Target: Response regulator, from *Deinococcus sonorensis* (the sequence may be one domain of it)

Target sequence: MLSAPDLLLVEDNNATGTLILSALSYVTPAPRCQIVPSGEAALSVLSAAEGPAQWPRLIVLDLILPGMSGFSLLRHLSDHPQLCRIPVVVLSVSHAEDDILASYKGYASSYLVKPHTFDDWVHMFQALLDFWLRTATLVPRRL

Starting binder, a minibinder of 89 residues: MSEEERERERRAIRELQRLVRRMNRVVAEAENEDDLERLERLYERALRILREDLSPEQYEELKSELKSLYEYLEKMARRRVERAEEEAQ

This is the structural model for those sequences.
């Protein structure tokens, strides 16, 4: 029964989450998006799914999270024998965290600095979703 | 289409995804024109995979989507190179 979201957004900041949802509403076709506020919540949602058919097709991860760091979540997903197949796009505020980020850049499908304008948010998501969602349908989710 | 052909296409799509991951890493670390050239070379490799390893229908659909993604990534890499040049002044 359960329909999987196209996109799982891991973001605890309400203003950023609202901005992202608004930008996603301008993407064609608009993805189904589920928002969770933490790495722990993300893992709970993914663990509750009854198999790959219920997993999101893409995860968007804001690195600035309370509790479990975005890096810990990213490593967990990359090391998981099944979840590692879900593409992860990491969003960061700036390059000020570059030393820490360099050790984890190989785990993400994309690593991008958050855009400054609404139009750039829409363009970023359109390009990312067109590519990653299309290729995900061509490569089955199962192991 | 045979199972062998389907598996070849799946391998090609996975390699395409790997190349796009590499493109994103180049953008994240872009500092100069050499990095922009590296990004373009990865894009050209991805186009060759599309042309040689996929059906004509998949090629046309993915070529357009890959081009749009490359244009966004090149724009971001170029902004990063410009910022790095300004900071060096």
């Amino acid at each position: 029964m359960l329909s999987a979201p196209d996109l799982l957004l891991v973001e605890d900041n309400n203003a950023t989450g609202t901005l992202i949802l608004s930008a996603l509403s301008y993407v064609t076709p608009a993805p189904r998006c589920q928002i969770v506020p933490s790495g722990e919540a993300a893992l709970s949602v993914l663990s509750a799914a009854e198999g790959p058919a219920q997993w999101p097709r893409l995860i968007v991860l804001d690195l600035i999270l309370p509790g479990m760091s975005g890096f810990s979540l990213l490593r967990h997903l990359s090391d998981h024998p099944q979840l590692c197949r879900i593409p992860v796009v990491v969003l960061s505020v700036s390059h000020a965290e570059d030393d820490i980020l360099a050790s984890y850049k190989g785990y993400a499908s994309s690593y991008l600095v958050k855009p400054h304008t609404f139009d750039d948010w829409v363009h970023m998501f359109q390009a990312l979703l067109d590519f990653w969602l299309r290729t995900a349908t061509l490569v089955p989710r199962r192991l | 289409m045979s199972e062998e052909e389907r598996e070849r296409e799946r391998r090609a799509i996975r390699e395409l995804q790997r190349l796009v991951r590499r493109m994103n890493r180049v953008v994240a670390e872009a500092e100069n024109e050499d990095d922009l050239e590296r990004l373009e070379r990865l894009y050209e490799r991805a186009l060759r995979i599309l042309r040689e390893d996929l059906s004509p229908e998949q090629y046309e659909e993915l070529k357009s989507e890959l081009k749009s993604l490359y244009e966004y990534l090149e724009k971001m890499a170029r902004r990063r190179v410009e910022r790095a040049e300004e900071e060096a002044q």

Every structure and every binding verdict here is computed; none comes from an experiment.

## Round 1: L16M/Q17M

Problem: What is the predicted binding verdict on L16M/Q17M, two substitutions in helix 1 of the starting design, which is the current lead?

Solution: Unfavorable: weaker binding is predicted. In the lead, L16 rests on the target's F131, while Q17 touches F131, W132 and T135 and hydrogen-bonds to T135. The variant gets no reliable modelled pose, so its new contacts are unknown. Methionine is a poor hydrogen bonder, which may cost the link to T135, but the two substitutions can't be separated. The lead stays.

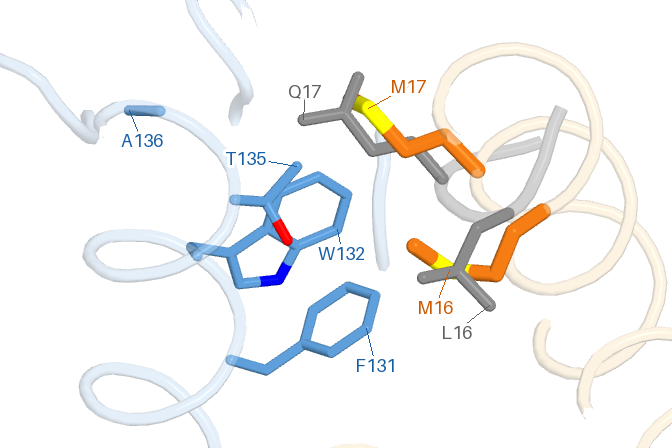
Close-up of L16M and Q17M, old side chains gray and new ones orange, with the target's F131, W132, T135 and A136 in blue. Only one of the repeated predictions is pictured each time, with dashes for its possible hydrogen bonds; a bond that most other predictions lack is treated as absent in the text.

## Round 2: R10L/I13A/L73V

Problem: Imagine a binder that differs from the current lead only by R10L/I13A/L73V. How would its predicted affinity for the target compare?

Solution: Lower than the lead's, by prediction. On helix 1, R10 lies against the target's P140, and I13 fills in against T135, L138 and V139. On helix 3, L73 makes only marginal contact with L112. No dependable pose comes back for the variant. Alanine is much smaller than isoleucine, so I13A probably gives up nonpolar contact, though the other two substitutions may also matter. The lead is unchanged.

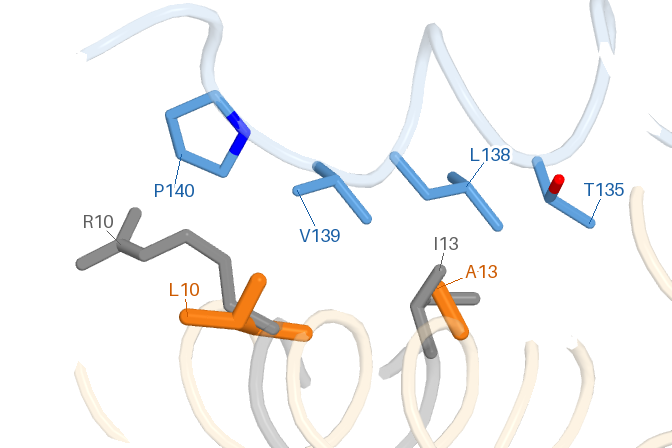
Close-up of R10L and I13A beside the target's T135, L138, V139 and P140.

## Round 3: Q17E/L69F/K75H

Problem: What is the likely effect of Q17E/L69F/K75H on the current lead?

Solution: Likely a loss in predicted binding. Q17 holds its place by F131, W132 and T135 of the target. On helix 3, L69 sits on A127 and F131, and K75 forms a salt bridge with D120. The variant's pose is too uncertain to read. Histidine is mostly uncharged at neutral pH, so K75H may weaken the pairing with D120. With three substitutions at once, that remains one suspect among several. The lead stays.

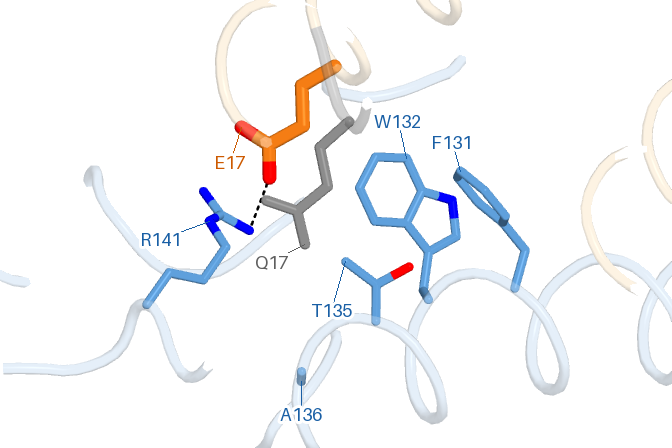
Close-up of Q17E with the target's F131, W132, T135, A136 and R141.

## Round 4: R10Y/E65S

Problem: Would you kindly say whether the R10Y/E65S variant looks like a gain or a loss for predicted binding against the current lead?

Solution: Seemingly a gain, and it becomes the current lead. On helix 1, Y10 keeps P140 and adds the target's V139, which R14 no longer touches. On helix 3, E65 had a salt bridge with R134; S65 replaces it with a hydrogen bond to R134 and still touches D130. Removing a negative charge from beside the acidic D130 may help. The pair shares the credit, since neither substitution is tried alone.

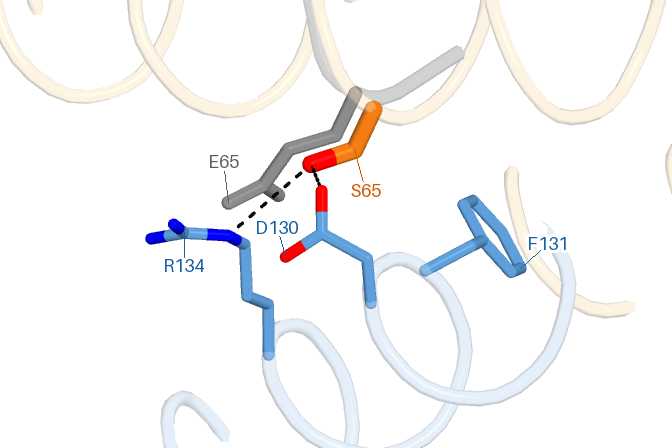
Close-up of E65S with the target's D130, F131 and R134.

## Round 5: L62A

Problem: Is the interaction with the target likely to be reinforced by L62A in the current lead?

Solution: No, it is likely undermined, by prediction. L62, on helix 3, lies against the target's R134 and L138. A62 has no lasting contact with the target, and the modelled pose shifts. Helix 1 suffers too: I13 and Q17 both lose T135, including Q17's hydrogen bond. This substitution stands alone, so the loss belongs to it. The small alanine side chain probably leaves too little nonpolar surface here. The lead is kept.

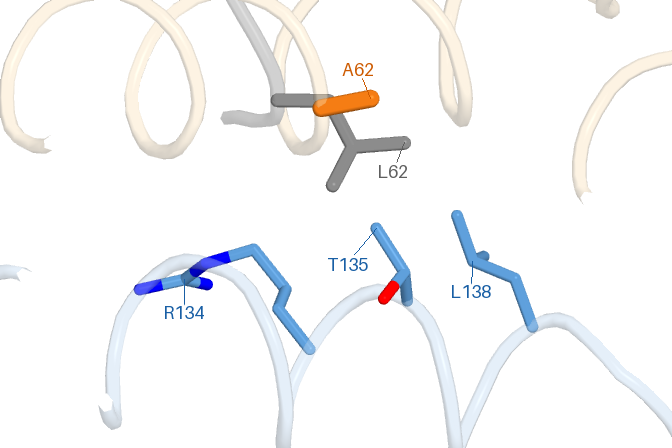
Close-up of L62A with the target's R134, T135 and L138.

## Round 6: Q17P/Y72R

Problem: Should Q17P/Y72R be considered a gain-of-binding variant of the current lead, going by prediction?

Solution: No, it loses predicted binding, and by a wide margin. Q17 contacts F131, W132 and T135 from helix 1. Y72, on helix 3, lies against the target's L112, M124 and A127. The model offers no trustworthy pose for the variant. Proline disrupts helices, so Q17P could disturb more than its own contacts, but Y72R also removes an aromatic ring, and the blame can't be divided. The lead stays.

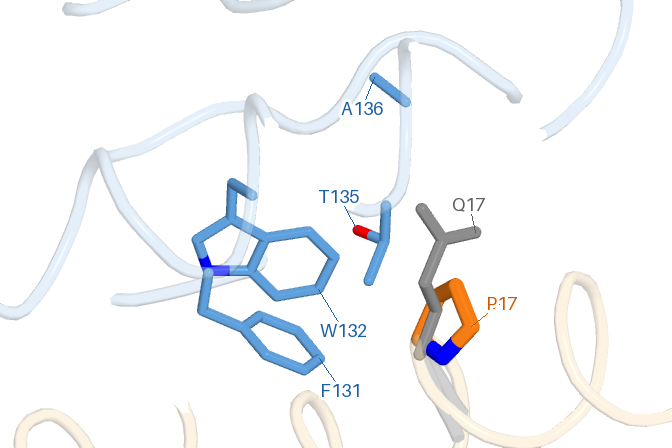
Close-up of Q17P, the variant laid onto the earlier design's pose, with the target's F131, W132, T135 and A136.

## Round 7: Q17N/Y72N

Problem: What is the predicted binding verdict on Q17N/Y72N, made in the current lead?

Solution: Unfavorable: much weaker binding is predicted. The same two positions change again, and again the variant has no pose worth trusting. Q17's contacts with the target's F131, W132 and T135 are at stake, as are Y72's with L112, M124 and A127. Asparagine is small and polar, a poor stand-in for tyrosine's broad ring beside leucine, methionine and alanine. That may explain much of the drop, though N17 is also shorter than Q17. The lead holds.

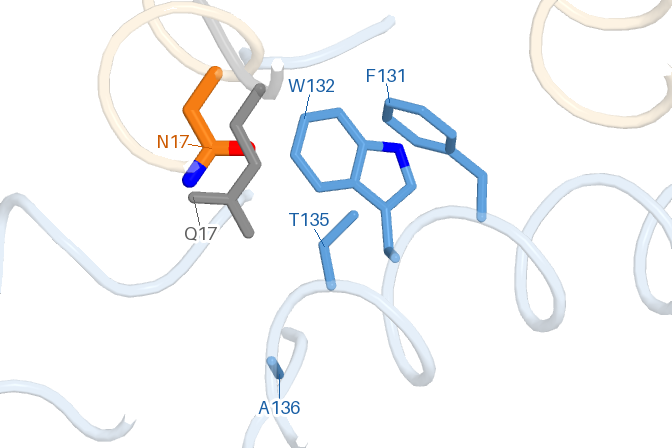
Close-up of Q17N with the target's F131, W132, T135 and A136.

## Round 8: R21Y/N24D

Problem: Imagine a binder that differs from the current lead only by R21Y/N24D, both on helix 1. How would its predicted affinity compare?

Solution: Lower than the lead's. R21 loses its hydrogen bond to the target's S109 and its contact with W132; Y21 touches K105 and Y111 instead. D24 keeps its hydrogen bond to S110 but swaps the one to S109's backbone for one to Y111's. The pose shifts, and I13 and Q17 both lose contact with T135, while L62 gains it and Y72 gains H123. The lost contacts may outweigh the new ones, but which substitution drives the shift is unclear. The lead stays.

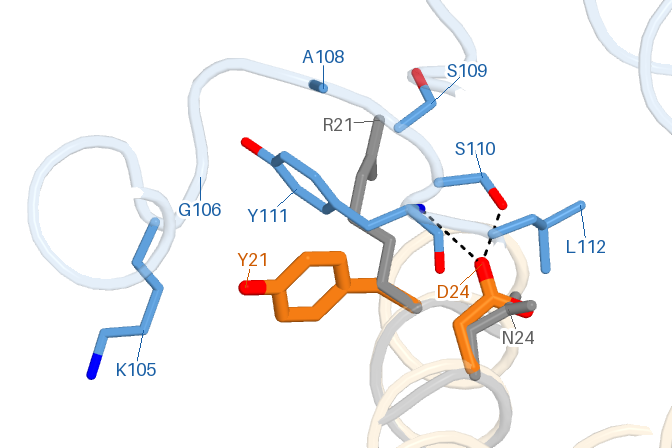
Close-up of R21Y and N24D, the old binder laid onto the new pose, with target residues including K105, S109, S110 and Y111.

## Round 9: E7A/L16H

Problem: What is the likely effect of E7A/L16H, both on helix 1, on the current lead?

Solution: Likely a large loss in predicted binding. E7 has no steady contact with the target, whereas L16 lies directly on F131. The variant's pose can't be relied on, so what H16 does is unknown. Histidine is more polar than leucine and probably suits the nonpolar F131 less well. Suspicion falls on L16H, but no variant tests it alone. The lead remains.

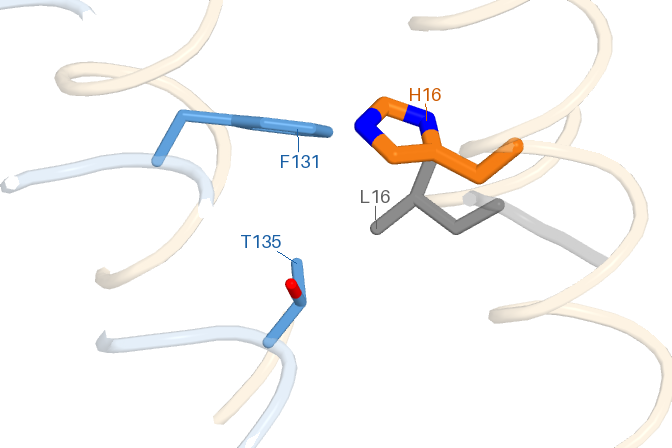
Close-up of L16H with the target's F131 and T135.

## Round 10: V20S/Y72W

Problem: Would you kindly say whether V20S/Y72W looks like a gain or a loss for predicted binding against the current lead?

Solution: Seemingly a loss. On helix 1, V20 covers the target's F131 and W132; S20 keeps only W132 and adds a hydrogen bond to S110. On helix 3, W72 leaves L112 and A127, keeps M124, and picks up D120 and H123. The pose shifts, Q17 loses T135, and R21 loses its hydrogen bond to S109. Gains by Y10 at R85, R21 at A108 and L62 at T135 don't make up for it. Serine is smaller and more polar than valine, a likely handicap beside F131. The lead stays.

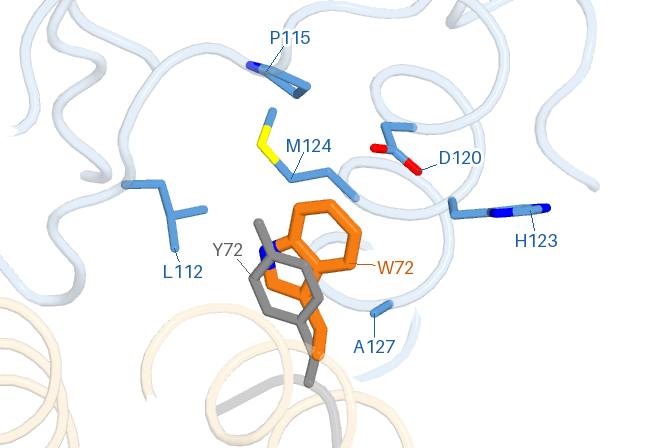
Close-up of Y72W with target residues including L112, D120, H123, M124 and A127.

## Round 11: I13F/N24L

Problem: Is the interaction with the target likely to be reinforced by I13F/N24L in the current lead?

Solution: No, it is likely undermined, by prediction. F13 keeps V139 but loses the target's T135 and L138. L24 still touches S110, yet N24's hydrogen bonds to S110 and to S109's backbone are gone, as leucine's side chain can't form them. That may be part of the cost. Q17 also loses T135, and new contacts from Y10 to R142, R21 to R85 and L62 to T135 don't rescue the variant. The lead stands.

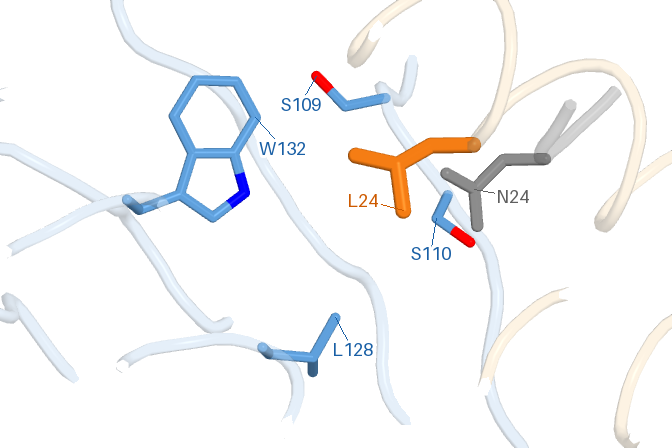
Close-up of N24L with the target's S109, S110, L128 and W132.

## Round 12: Q17R/L62M

Problem: Should Q17R/L62M be considered a gain-of-binding variant of the current lead, going by prediction?

Solution: No, it loses predicted binding. R17 gives up F131 but keeps W132 and T135, hydrogen bond included, and adds the target's P87. M62 keeps R134 and L138 and reaches F131 and T135 as well. R25 gains K105, while I13 loses T135 and R21 loses W132. On balance these contacts don't explain the loss, and nothing shows which substitution is at fault. The lead stays.

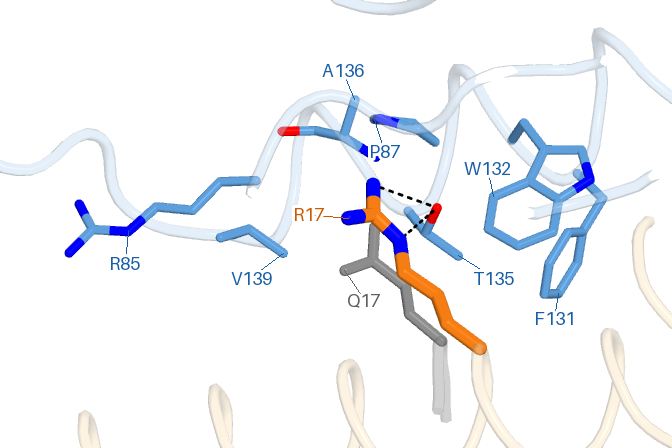
Close-up of Q17R with target residues including P87, F131, W132 and T135.

## Round 13: Y10E/S65V

Problem: What is the predicted binding verdict on Y10E/S65V, made in the current lead?

Solution: Favorable: stronger binding is predicted, and this becomes the current lead. E10 gives up V139 but keeps P140 and forms a salt bridge with the target's R142, while R14 regains V139. V65 loses the hydrogen bond to R134 yet touches F131 along with D130 and R134. Nonpolar valine is a sensible neighbor for F131, which may contribute. The two substitutions share the result.

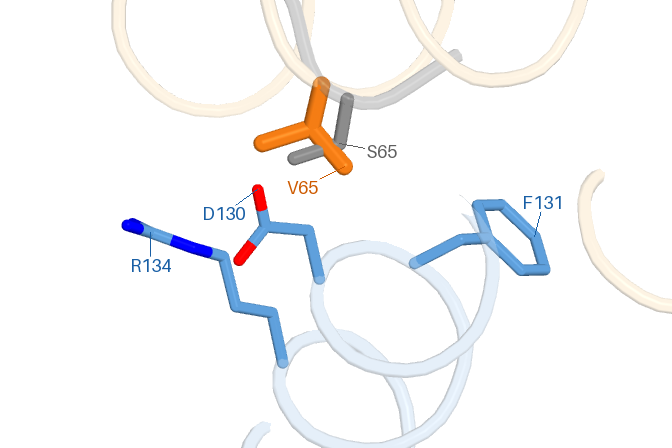
Close-up of S65V with the target's D130, F131 and R134.

## Round 14: Q17R/N24S/S64R

Problem: Imagine a binder that differs from the current lead only by Q17R/N24S/S64R. How would its predicted affinity compare?

Solution: Higher than the lead's, so it takes over as the current lead. R17 keeps all of Q17's contacts and adds a hydrogen bond to the backbone of the target's W132; a longer, charged side chain may help it do so. S24 keeps S110 but loses S109. Position 64, on helix 3, has no steady contact before or after. R79 gains a salt bridge with D120, while V20 and R21 lose W132. Q17R sits in a losing pair in round 12, so it can't claim this gain alone.

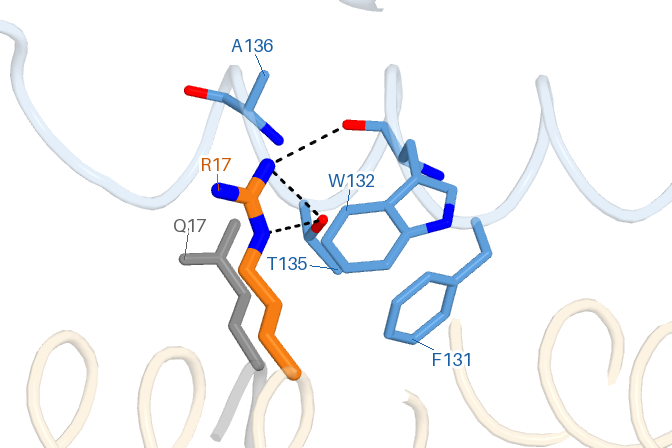
Close-up of Q17R with the target's F131, W132, T135 and A136.

## Round 15: E29L

Problem: What is the likely effect of E29L, on helix 1, on the current lead?

Solution: Likely a gain in predicted binding, and the variant becomes the current lead. E29's salt bridge with the target's K105 disappears, and L29 lies against I100 and L101 instead. R21 also gains contact with Y104 and a hydrogen bond to its backbone. As the only substitution, E29L earns the credit. Nonpolar leucine probably matches this nonpolar pair better than a charged side chain does.

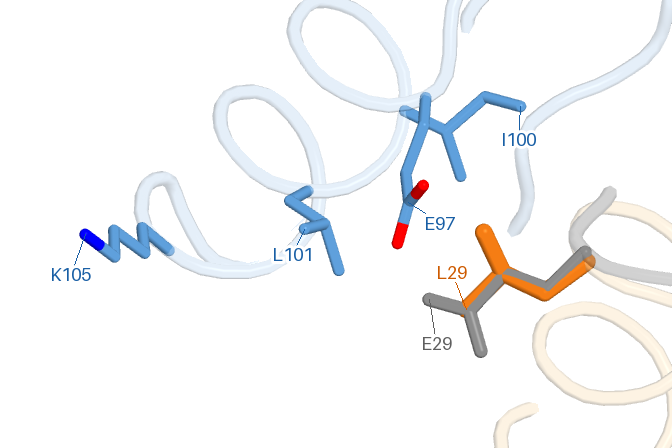
Close-up of E29L with the target's E97, I100, L101 and K105.

## Round 16: R17K/L73F

Problem: Would you kindly say whether R17K/L73F looks like a gain or a loss for predicted binding against the current lead?

Solution: Seemingly neither; a wash. K17 still touches the target's F131 and W132 but loses T135 and both hydrogen bonds. F73 is as marginal at L112 as L73 is. E10 gains V139, and S24 gains a hydrogen bond to Y104, which may offset the losses. Lysine also keeps the positive charge. The lead is retained.

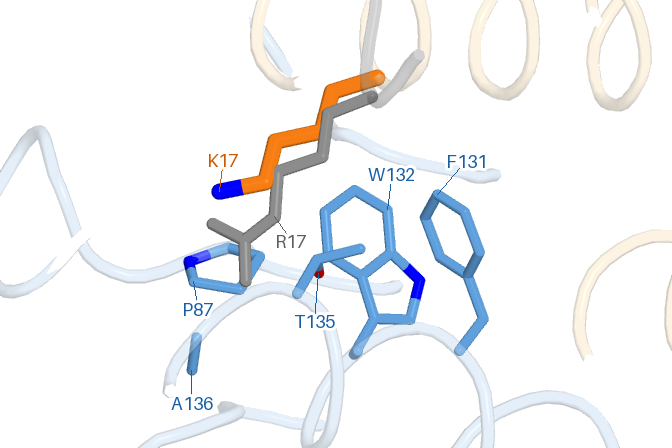
Close-up of R17K with target residues including F131, W132 and T135.

## Round 17: V20Y/R21L

Problem: Is the interaction with the target likely to be reinforced by V20Y/R21L in the current lead?

Solution: No, it is likely undermined, and badly, by prediction. Y20 actually touches more of the target: S110, L128 and W132 as well as F131. L21, however, loses Y104 and the hydrogen bonds to the backbones of Y104 and A108, which a leucine side chain can't make. R25 loses Y104 too, and S24 trades its hydrogen bond to S110 for one to Y111's backbone. Losing R21's bonds is a plausible cause, but V20Y isn't cleared. The lead stays.

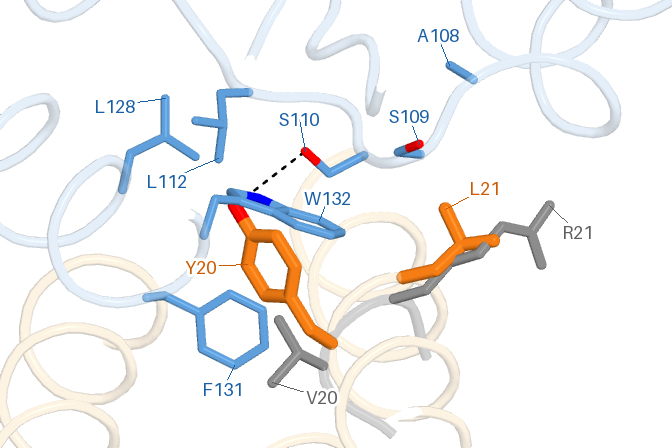
Close-up of V20Y and R21L with target residues including S109, S110, L128, F131 and W132.

## Round 18: I13L/S68Y

Problem: Should I13L/S68Y be considered a gain-of-binding variant of the current lead, going by prediction?

Solution: No, predicted binding is about neutral. L13 keeps the target's L138 and V139 but loses T135. On helix 3, Y68 improves on a marginal contact, touching H123, Q126 and A127, with a hydrogen bond from its backbone to H123. Isoleucine and leucine are alike in size and polarity, which fits a small effect at position 13. The extra contact at 68 brings no visible benefit. The lead remains.

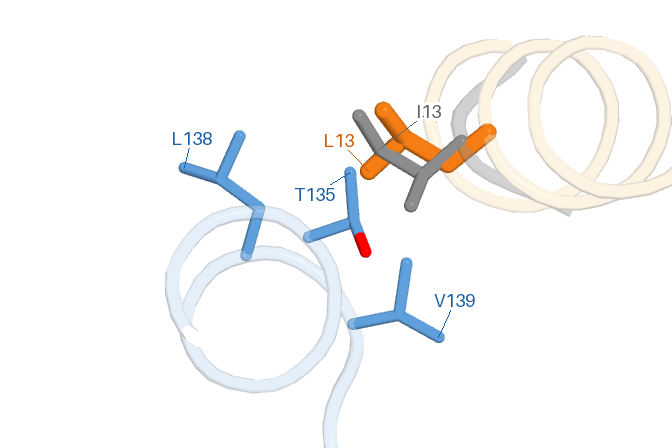
Close-up of I13L with the target's T135, L138 and V139.

## Round 19: R21V/L29K/K75H

Problem: What is the predicted binding verdict on R21V/L29K/K75H, made in the current lead?

Solution: Unfavorable: weaker binding is predicted. V21 loses Y104 and the hydrogen bonds to the backbones of Y104 and A108. K29 no longer makes steady contact with the target's I100 and L101, and H75 loses both its salt bridge with D120 and its hydrogen bond to H123. R80 gains contacts with H95 and D98, not enough to compensate. A charged lysine is probably a poor match for I100 and L101, but the three losses can't be weighed separately. The lead stays.

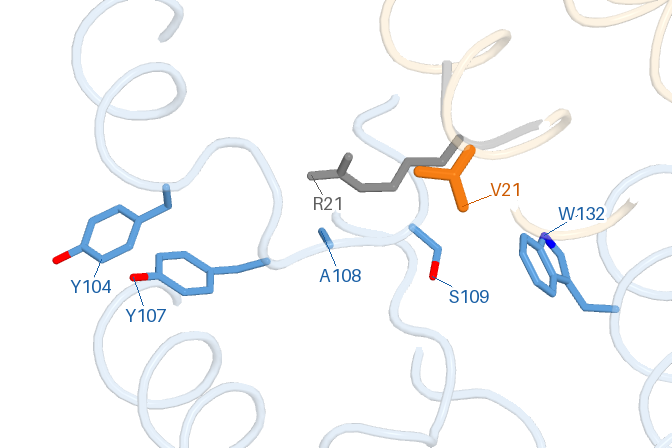
Close-up of R21V with the target's Y104, Y107, A108, S109 and W132.

## The final design

The overall best is the round 15 design, predicted to bind far better than the start. It carries R10E/Q17R/N24S/E29L/S64R/E65V, and its modelled interface is a confident one.

Final binder: MSEEEREREERAIRELRRLVRRMSRVVALAENEDDLERLERLYERALRILREDLSPEQYEELKRVLKSLYEYLEKMARRRVERAEEEAQ

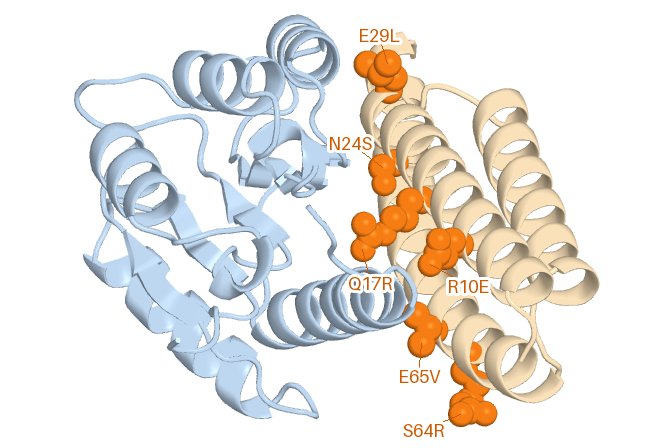
The whole final complex, target pale blue and binder pale orange, with side chains that differ from the start as orange spheres.

## What this target wants from a binder

The predictions favor a binder whose helices 1 and 3 cover the nonpolar surface around the target's F131, W132, T135 and L138. The clearest lesson there is L62, since cutting it to alanine alone costs predicted binding. I13, L16, V20 and L69 belong to the same nonpolar set. Smaller, more polar or bulkier replacements at these positions fall in losing variants, always in company; only I13L sits in a neutral one. V65 also suits this surface, though it arrives alongside another substitution.

At the far end of helix 1, position 29 wants a nonpolar side chain against I100 and L101. E29L shows this alone, and L29K appears in a losing trio.

Position 17 favors a long, positively charged side chain near F131, W132 and T135. Arginine's record is mixed, lysine looks comparable, and methionine, glutamate, asparagine and proline all appear in losing variants.

Polar partners matter at the edges. R21 reaches the backbones of Y104 and A108, and every replacement tried there sits in a losing variant. Position 24 seems to want a small polar residue beside S110. On helix 3, K75 and R79 pair with D120, and K75H appears only in losing trios. Y72 looks best left as tyrosine, with arginine and asparagine both in much weaker variants.

Position 10 is less settled: tyrosine and then glutamate each arrive in winning pairs, and the final model shows E10 touching P140 but no longer paired with R142. One blemish remains, with the binder's E31 close to the target's E97, where like charges may repel.